Scientist: A helical tyrosine, with glutamates just before it in the chain, marks this site on a putative microplusin from Ixodes ticks. The binder is a nanobody, and both chains are numbered sequentially.

Target: MKALLFTMTALLLCYSSVSLDYCELEYPDLHKWAVCVGLHSSVNLRTRILEVGKTLSCRNFLCTFGKFCLEGSPDMVLPVHFTAERIAELVTLWKECNLGN

Starting binder: QVQLQESGGGLVQPGGSLRLSCAASGSTFILYDVGWYRQAPGKQREQVATIRASGRTKYADSVKGRFTISRDNAKNTVYLQMNSLKPEDTAVYYCNALVISDSDSGTDSWGQGTQVTVSS

The two are predicted to dock like this:
């Protein structure tokens, strides 16, 4: 419980200090984001994204991330679908995929 | 194949209001970034308002404060509320959307247009 609560608190603080707002990307960069996540995500993360995508009737990550943006902002939507560990990987990929610039 | 459908056009007196709707048929498509455009006879098509998937909006100066673009993502529908209509708003109004499908391509799609006529 303490370790889980600490991890959730630390993730929320990290998320607040780093904008993970792929929904504000122009379409070419949203497409690049989806491709980059597909190429560089761990098997654990990629498998979960595919799982969620199936429930959204999506056959690709572009569709999945696009529908997340229709559900709401990433800070509200991602915790519904992903564990803190998976969200932390998405934050890392956001920085590594260089889409914010 | 995605088909965009505009509705809500018609004849209205100056100062009146209309609400245009743009919807896509099919449950596997999403309207991502959407815009309303208009074309009066003999004029070039011009952008009126845009709304992003995030909800961020932009407006042409000629309609700011009178028109409001909005979206209902549960219904996969985008609206243009047009208030304080003027004769210069008379045009065919078109919906344009970036449509994302279950394939890996985003596609720009246009509706057929809906006539708005503002006349006393």

How do they meet?

Colleague: Every structure and outcome here is a computed prediction, with no assay behind it. That tyrosine, the target's Y27, meets the binder's CDR3. CDR2 faces the target's acidic E24 and E26, while CDR1 lies against its helix around G66 to L70. Each variant is built on, and compared with, the best design so far, the template.

Scientist: The binder's R52 forms a salt bridge with target E26 and hydrogen bonds to the backbone of E24 and L25. Does R52K reduce predicted affinity?

Colleague: No, it leaves it about as is, and the template stays. The lysine's placement is uncertain, but keeping the positive charge may be enough beside this acidic patch.

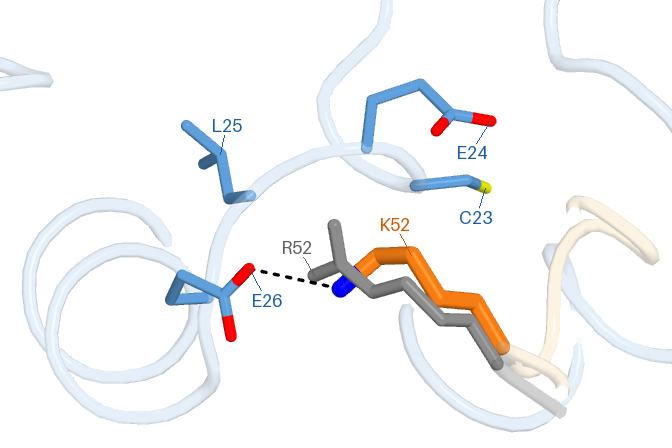
R52K is shown near target E24, L25 and E26, with the old side chain gray, the new one orange and target residues blue. These views use one predicted model apiece and draw its polar contacts as dashes; the discussion ignores those that don't recur across predictions.

Scientist: The binder's Y32 rests against target L30, G66 and C69, and its R56 pairs with target E24. How would a variant with Y32K and R56T fare?

Colleague: Likely worse than the template, so neither is kept. Its contacts can't be assigned reliably. Losing the aromatic ring, the salt bridge or both could be responsible.

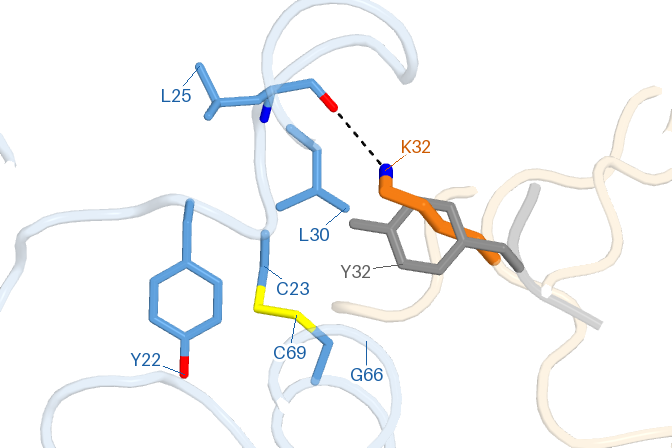
Y32K is shown with target L30, G66 and C69.

Scientist: The binder's A53 grazes target C69 and L70, and its S54 hydrogen bonds to target E24. Are A53V and S54R together favourable?

Colleague: Yes, they are predicted to be favourable, and this becomes the template. V53 nestles against target C69 and L70, while R54 lies along C23, C69 and G72 and bonds to the C69 backbone. The binder's Y32 gains hydrogen bonds to the target backbone at C23 and L25 but leaves G66, its I100 reaches target Y27, and its R52 loses the E24 backbone bond. Fuller packing probably helps, though this variant can't divide the credit.

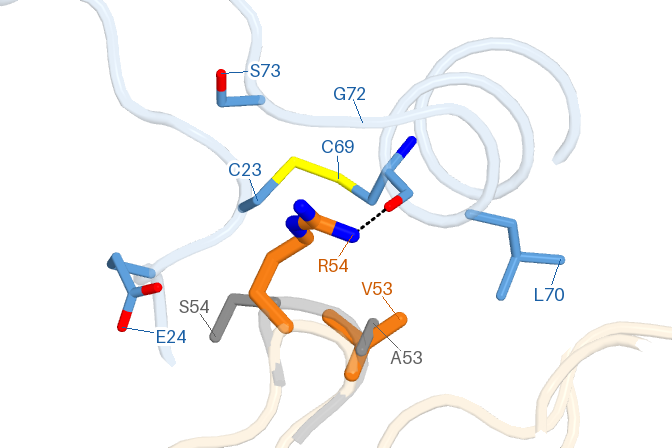
A53V and S54R are shown with target C23, E24, C69, L70 and G72.

Scientist: The binder's Y32 now bonds to the target backbone at C23 and L25 and touches L30. Does Y32R reduce predicted affinity?

Colleague: Yes, greatly, so tyrosine stays. No dependable bound arrangement emerges. Arginine can donate hydrogen bonds, but a flexible, charged chain is probably a poor stand-in for a rigid ring tipped with a hydroxyl.

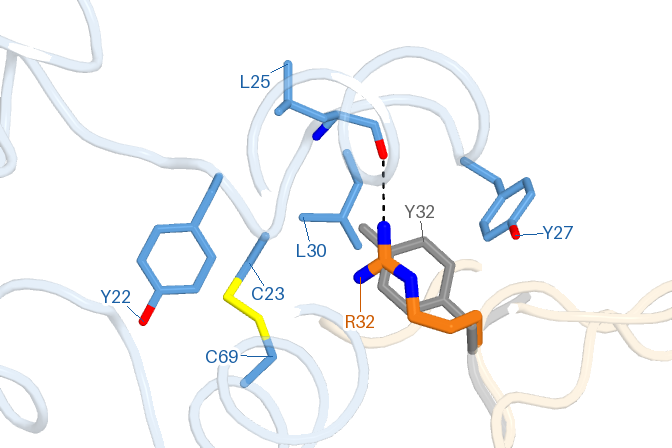
Y32R is shown with target C23, L25, Y27 and L30.

Scientist: The binder's R54 lies along target C23, C69 and G72, bonding to the C69 backbone. Were the binder to carry R54K, how would it fare?

Colleague: Likely worse than the template, which keeps R54. The new contacts are unclear. Since the charge is unchanged, arginine's reach or its flat guanidinium group may be what counts.

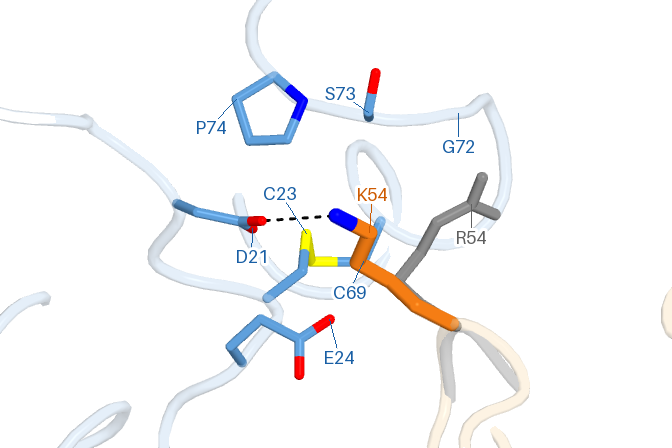
R54K is shown with target C23, C69 and G72.

Scientist: The binder's T28 only brushes target S57 and K67, while its Y32 has those backbone bonds and the contact with target L30. Is T28V with Y32L favourable?

Colleague: No, the pair is predicted to be strongly unfavourable and is dropped. The binding geometry is unresolved. Leucine's side chain can't make tyrosine's hydrogen bonds, which is a plausible cause, but T28V could contribute too.

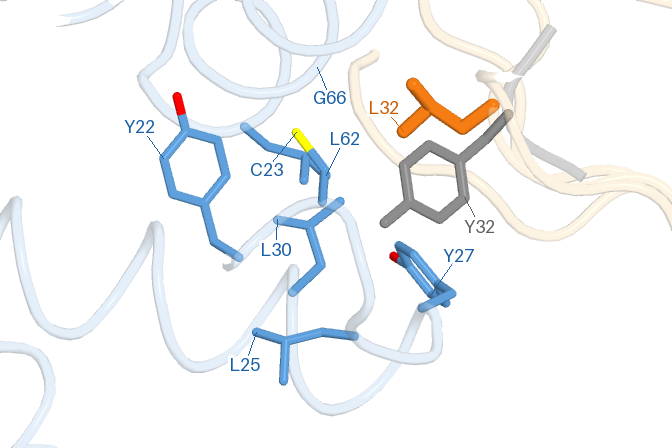
Y32L is shown with target C23, L25, Y27 and L30.

Scientist: In CDR3, I100 sits against target Y27, L62 and C63. Does I100P reduce modelled affinity?

Colleague: Yes, sharply, and the template is unchanged. There is no trustworthy picture of the complex, but proline offers less nonpolar reach and constrains the backbone, so it may spoil both the packing and the loop's shape.

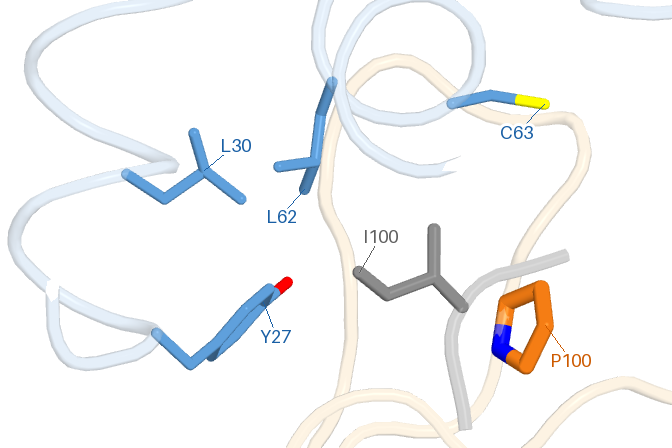
I100P is shown with target Y27, L62 and C63.

Scientist: The binder's S105 skims target Y27, H31 and L62. How would S105G fare?

Colleague: Likely better than the template, so it is carried forward. G105 makes only faint contact with target Y27 and L62, and the binder's R52 regains its bond to the target's E24 backbone. The local contacts don't explain the gain.

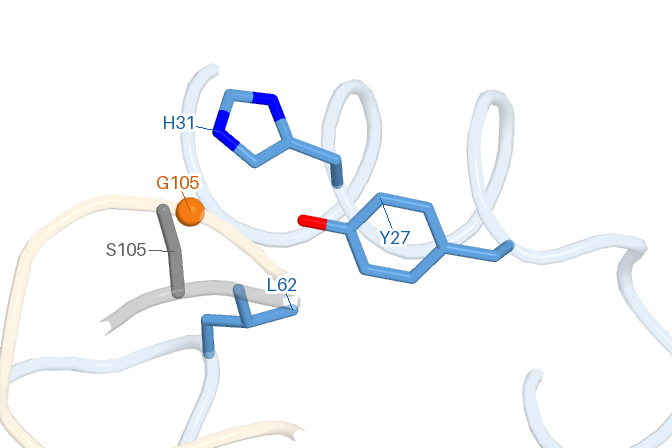
S105G is shown with target Y27, H31 and L62.

Scientist: In this template, I100 contacts target Y27 and L62. Could you say whether I100E is favourable?

Colleague: No, it is expected to be highly unfavourable, and I100 stays. Where the glutamate would sit is uncertain, but pressing a charge against a nonpolar patch probably costs hydration with little in return.

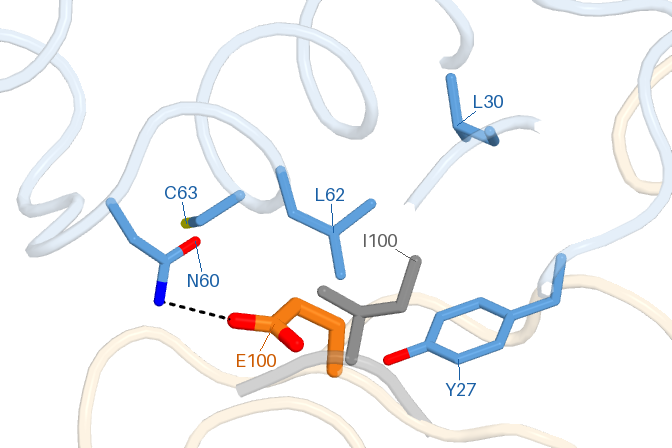
I100E is shown with target Y27, L30 and L62.

Scientist: The binder's R54 still touches target C23, C69 and G72 and bonds to the C69 backbone. With G105 in place, does R54K reduce predicted affinity?

Colleague: Yes, by a large margin this time, so arginine remains. Again the contacts can't be read reliably. Both results suggest that this position needs more than a positive charge.

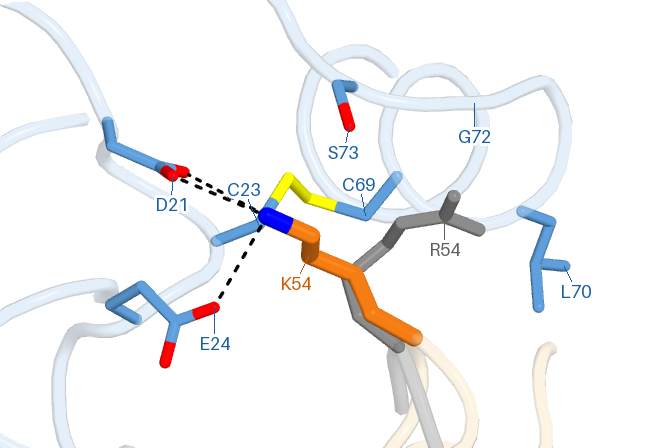
R54K is shown with target C23, C69, L70 and G72.

Scientist: The binder's T28 now leans on target S57. Were it to become asparagine, T28N, how would the variant fare?

Colleague: Likely better, and it becomes the template. N28 hydrogen bonds to the target's S57 backbone and to K67. An amide can both donate and accept hydrogen bonds, which probably suits this polar spot.

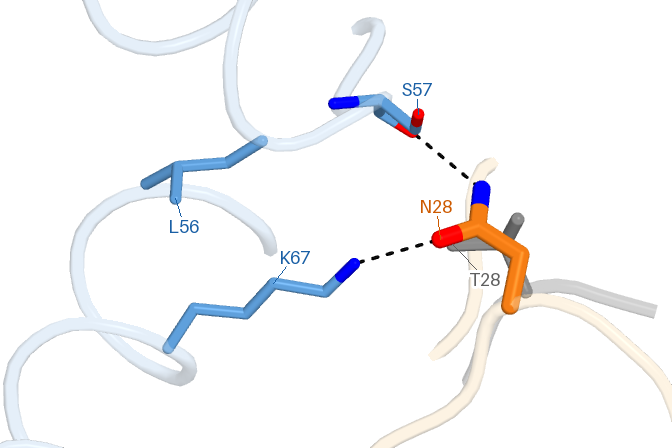
T28N is shown with target L56, S57 and K67.

Scientist: With the binder's I100 still against target Y27 and L62, is I100L a favourable substitution?

Colleague: No, it is computed to be very unfavourable and isn't kept. Leucine holds on to target Y27 but loses L62. The binder also loses contacts from I30 to target C63 and from Y32 to target Y27, plus D102's backbone bond to target N60. Since leucine and isoleucine are isomers, the fit seems to depend on branching as well as hydrophobicity.

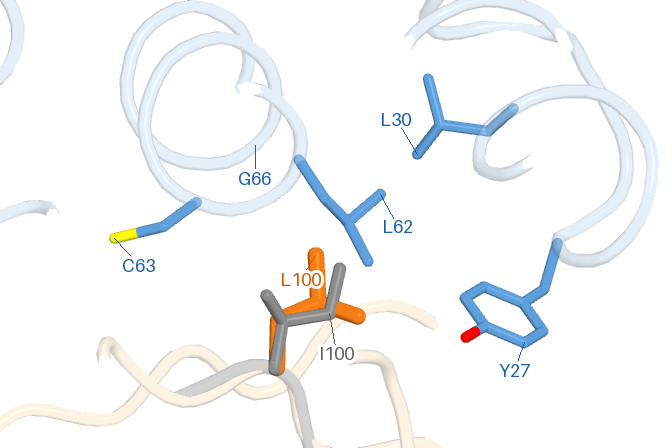
I100L is shown with target Y27, L62 and C63.

Scientist: The binder's G105 lightly touches target Y27 and L62. Does the reversal G105S reduce predicted affinity?

Colleague: No, it leaves it about the same, and the template keeps glycine. Serine restores a glancing contact with target H31. The earlier gain isn't mirrored by a loss, so any advantage of glycine may depend on the rest of the sequence.

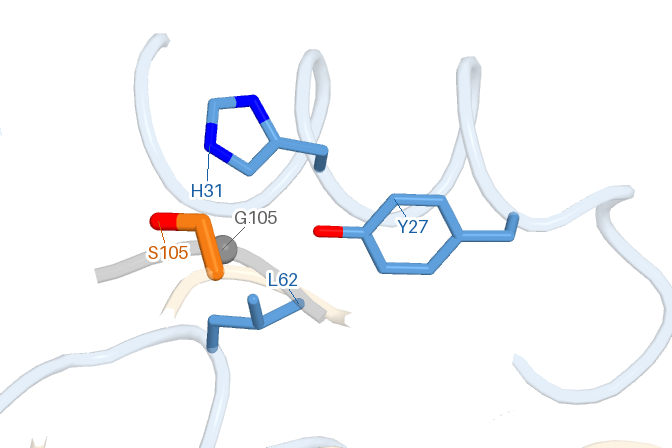
G105S is shown with target Y27, H31 and L62.

Scientist: The binder's Y32 bonds to the target backbone at C23 and L25 and presses against Y27 and L30. How would Y32L fare alone?

Colleague: Likely far worse than the template, so Y32 stays. Leucine keeps only the contact with target Y27, while the binder's I30 loses target C63 and its I100 loses target Y27. The tyrosine appears both to anchor itself and to help seat nearby binder residues.

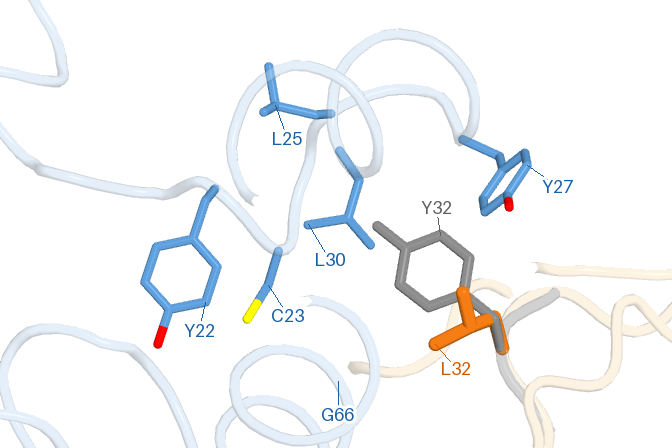
Y32L is shown with target C23, L25, Y27 and L30.

Scientist: The binder's G106 hydrogen bonds through its backbone to target Y27. Is G106D favourable?

Colleague: No, the prediction is unfavourable, and glycine is retained. Aspartate both hydrogen bonds to target Y27 and lies against it, so the contacts don't account for the loss. Partly burying a charge or restricting the loop might.

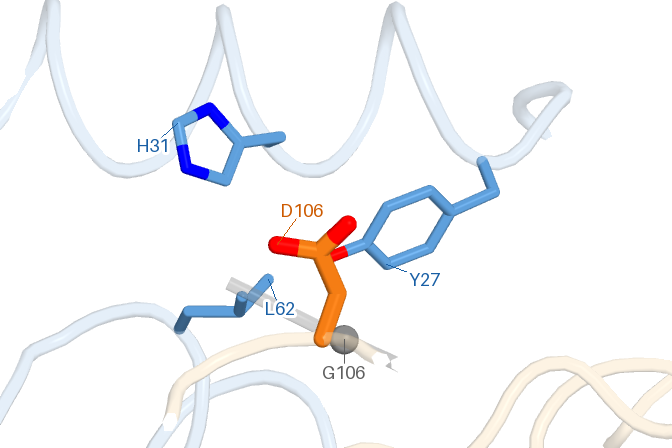
G106D is shown with target Y27, H31 and L62.

Scientist: The binder's V53 rests on target C69. Does V53A reduce computed affinity?

Colleague: Yes, greatly, so valine stays. The resulting arrangement is uncertain, but alanine probably leaves a gap against the target helix. Because R54 is still present, this variant shows that valine makes its own contribution in this template.

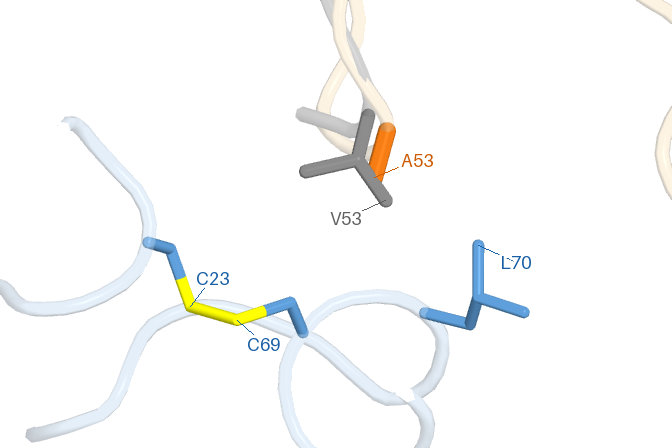
V53A is shown with target C23, C69 and L70.

Scientist: The binder's D33 sits near the similarly charged target E26, and its S103 now just grazes target N60. How would D33E with S103I fare?

Colleague: Likely better than the template, and both are adopted. E33 remains near target E26, I103 only brushes target R59, and the binder's Y32 gains a bond to the target's Y22 backbone. Neither new side chain's contacts explain the gain. A subtle repositioning is possible, but neither substitution can be credited alone.

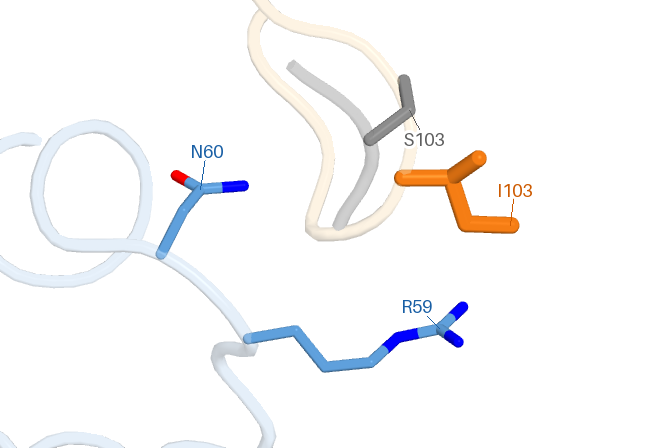
S103I is shown with target R59 and N60.

Scientist: The binder's R52 pairs with target E26 and bonds to the E24 and L25 backbone, while its R56 forms a salt bridge with target E24. Are R52K and R56S together favourable?

Colleague: They are predicted to be neutral, so the template stands. K52 keeps the E26 salt bridge and the E24 backbone bond, loses the L25 bond and lies against E24. S56 hydrogen bonds to target E24. This acidic patch seems to accept different polar partners.

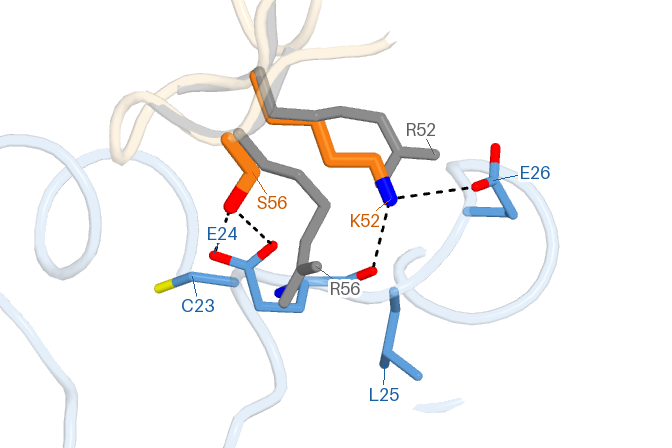
R52K and R56S are shown with target E24, L25 and E26.

Scientist: Which design is best overall?

Colleague: The one carrying T28N, D33E, A53V, S54R, S103I and S105G. It is predicted to bind far better than the starting nanobody, and its interface is modelled with confidence.

Final binder: QVQLQESGGGLVQPGGSLRLSCAASGSNFILYEVGWYRQAPGKQREQVATIRVRGRTKYADSVKGRFTISRDNAKNTVYLQMNSLKPEDTAVYYCNALVISDIDGGTDSWGQGTQVTVSS

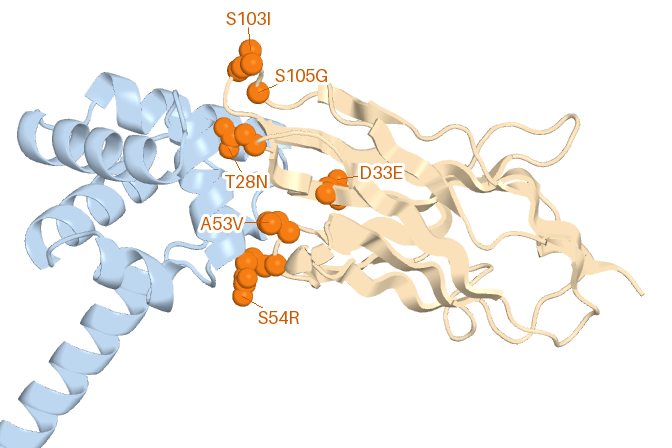
The final complex is shown with the target pale blue, the binder pale orange and the side chains that differ from the start as orange spheres.

Scientist: So what does this target want from a binder?

Colleague: The predictions favour a closely fitted core. That means tyrosine at binder position 32, touching target Y27 and L30 and bonding to the nearby backbone, and isoleucine at 100, against target Y27 and L62. In CDR2, they favour valine at 53 against target C69 and L70, and arginine at 54 along target C23, C69 and G72.

Around that core, they favour asparagine at binder position 28 for target S57 and K67, and glycine over aspartate at 106. Either arginine or lysine serves at 52, opposite target E26, and serine at 56 is tolerated alongside that lysine. The case for the binder's E33, I103 and G105 individually is less clear.

They argue against arginine or leucine at binder position 32, proline, glutamate or leucine at 100, alanine at 53 and lysine at 54. At these core positions, matching charge or hydrophobicity alone isn't expected to preserve binding, because side-chain shape appears to matter too.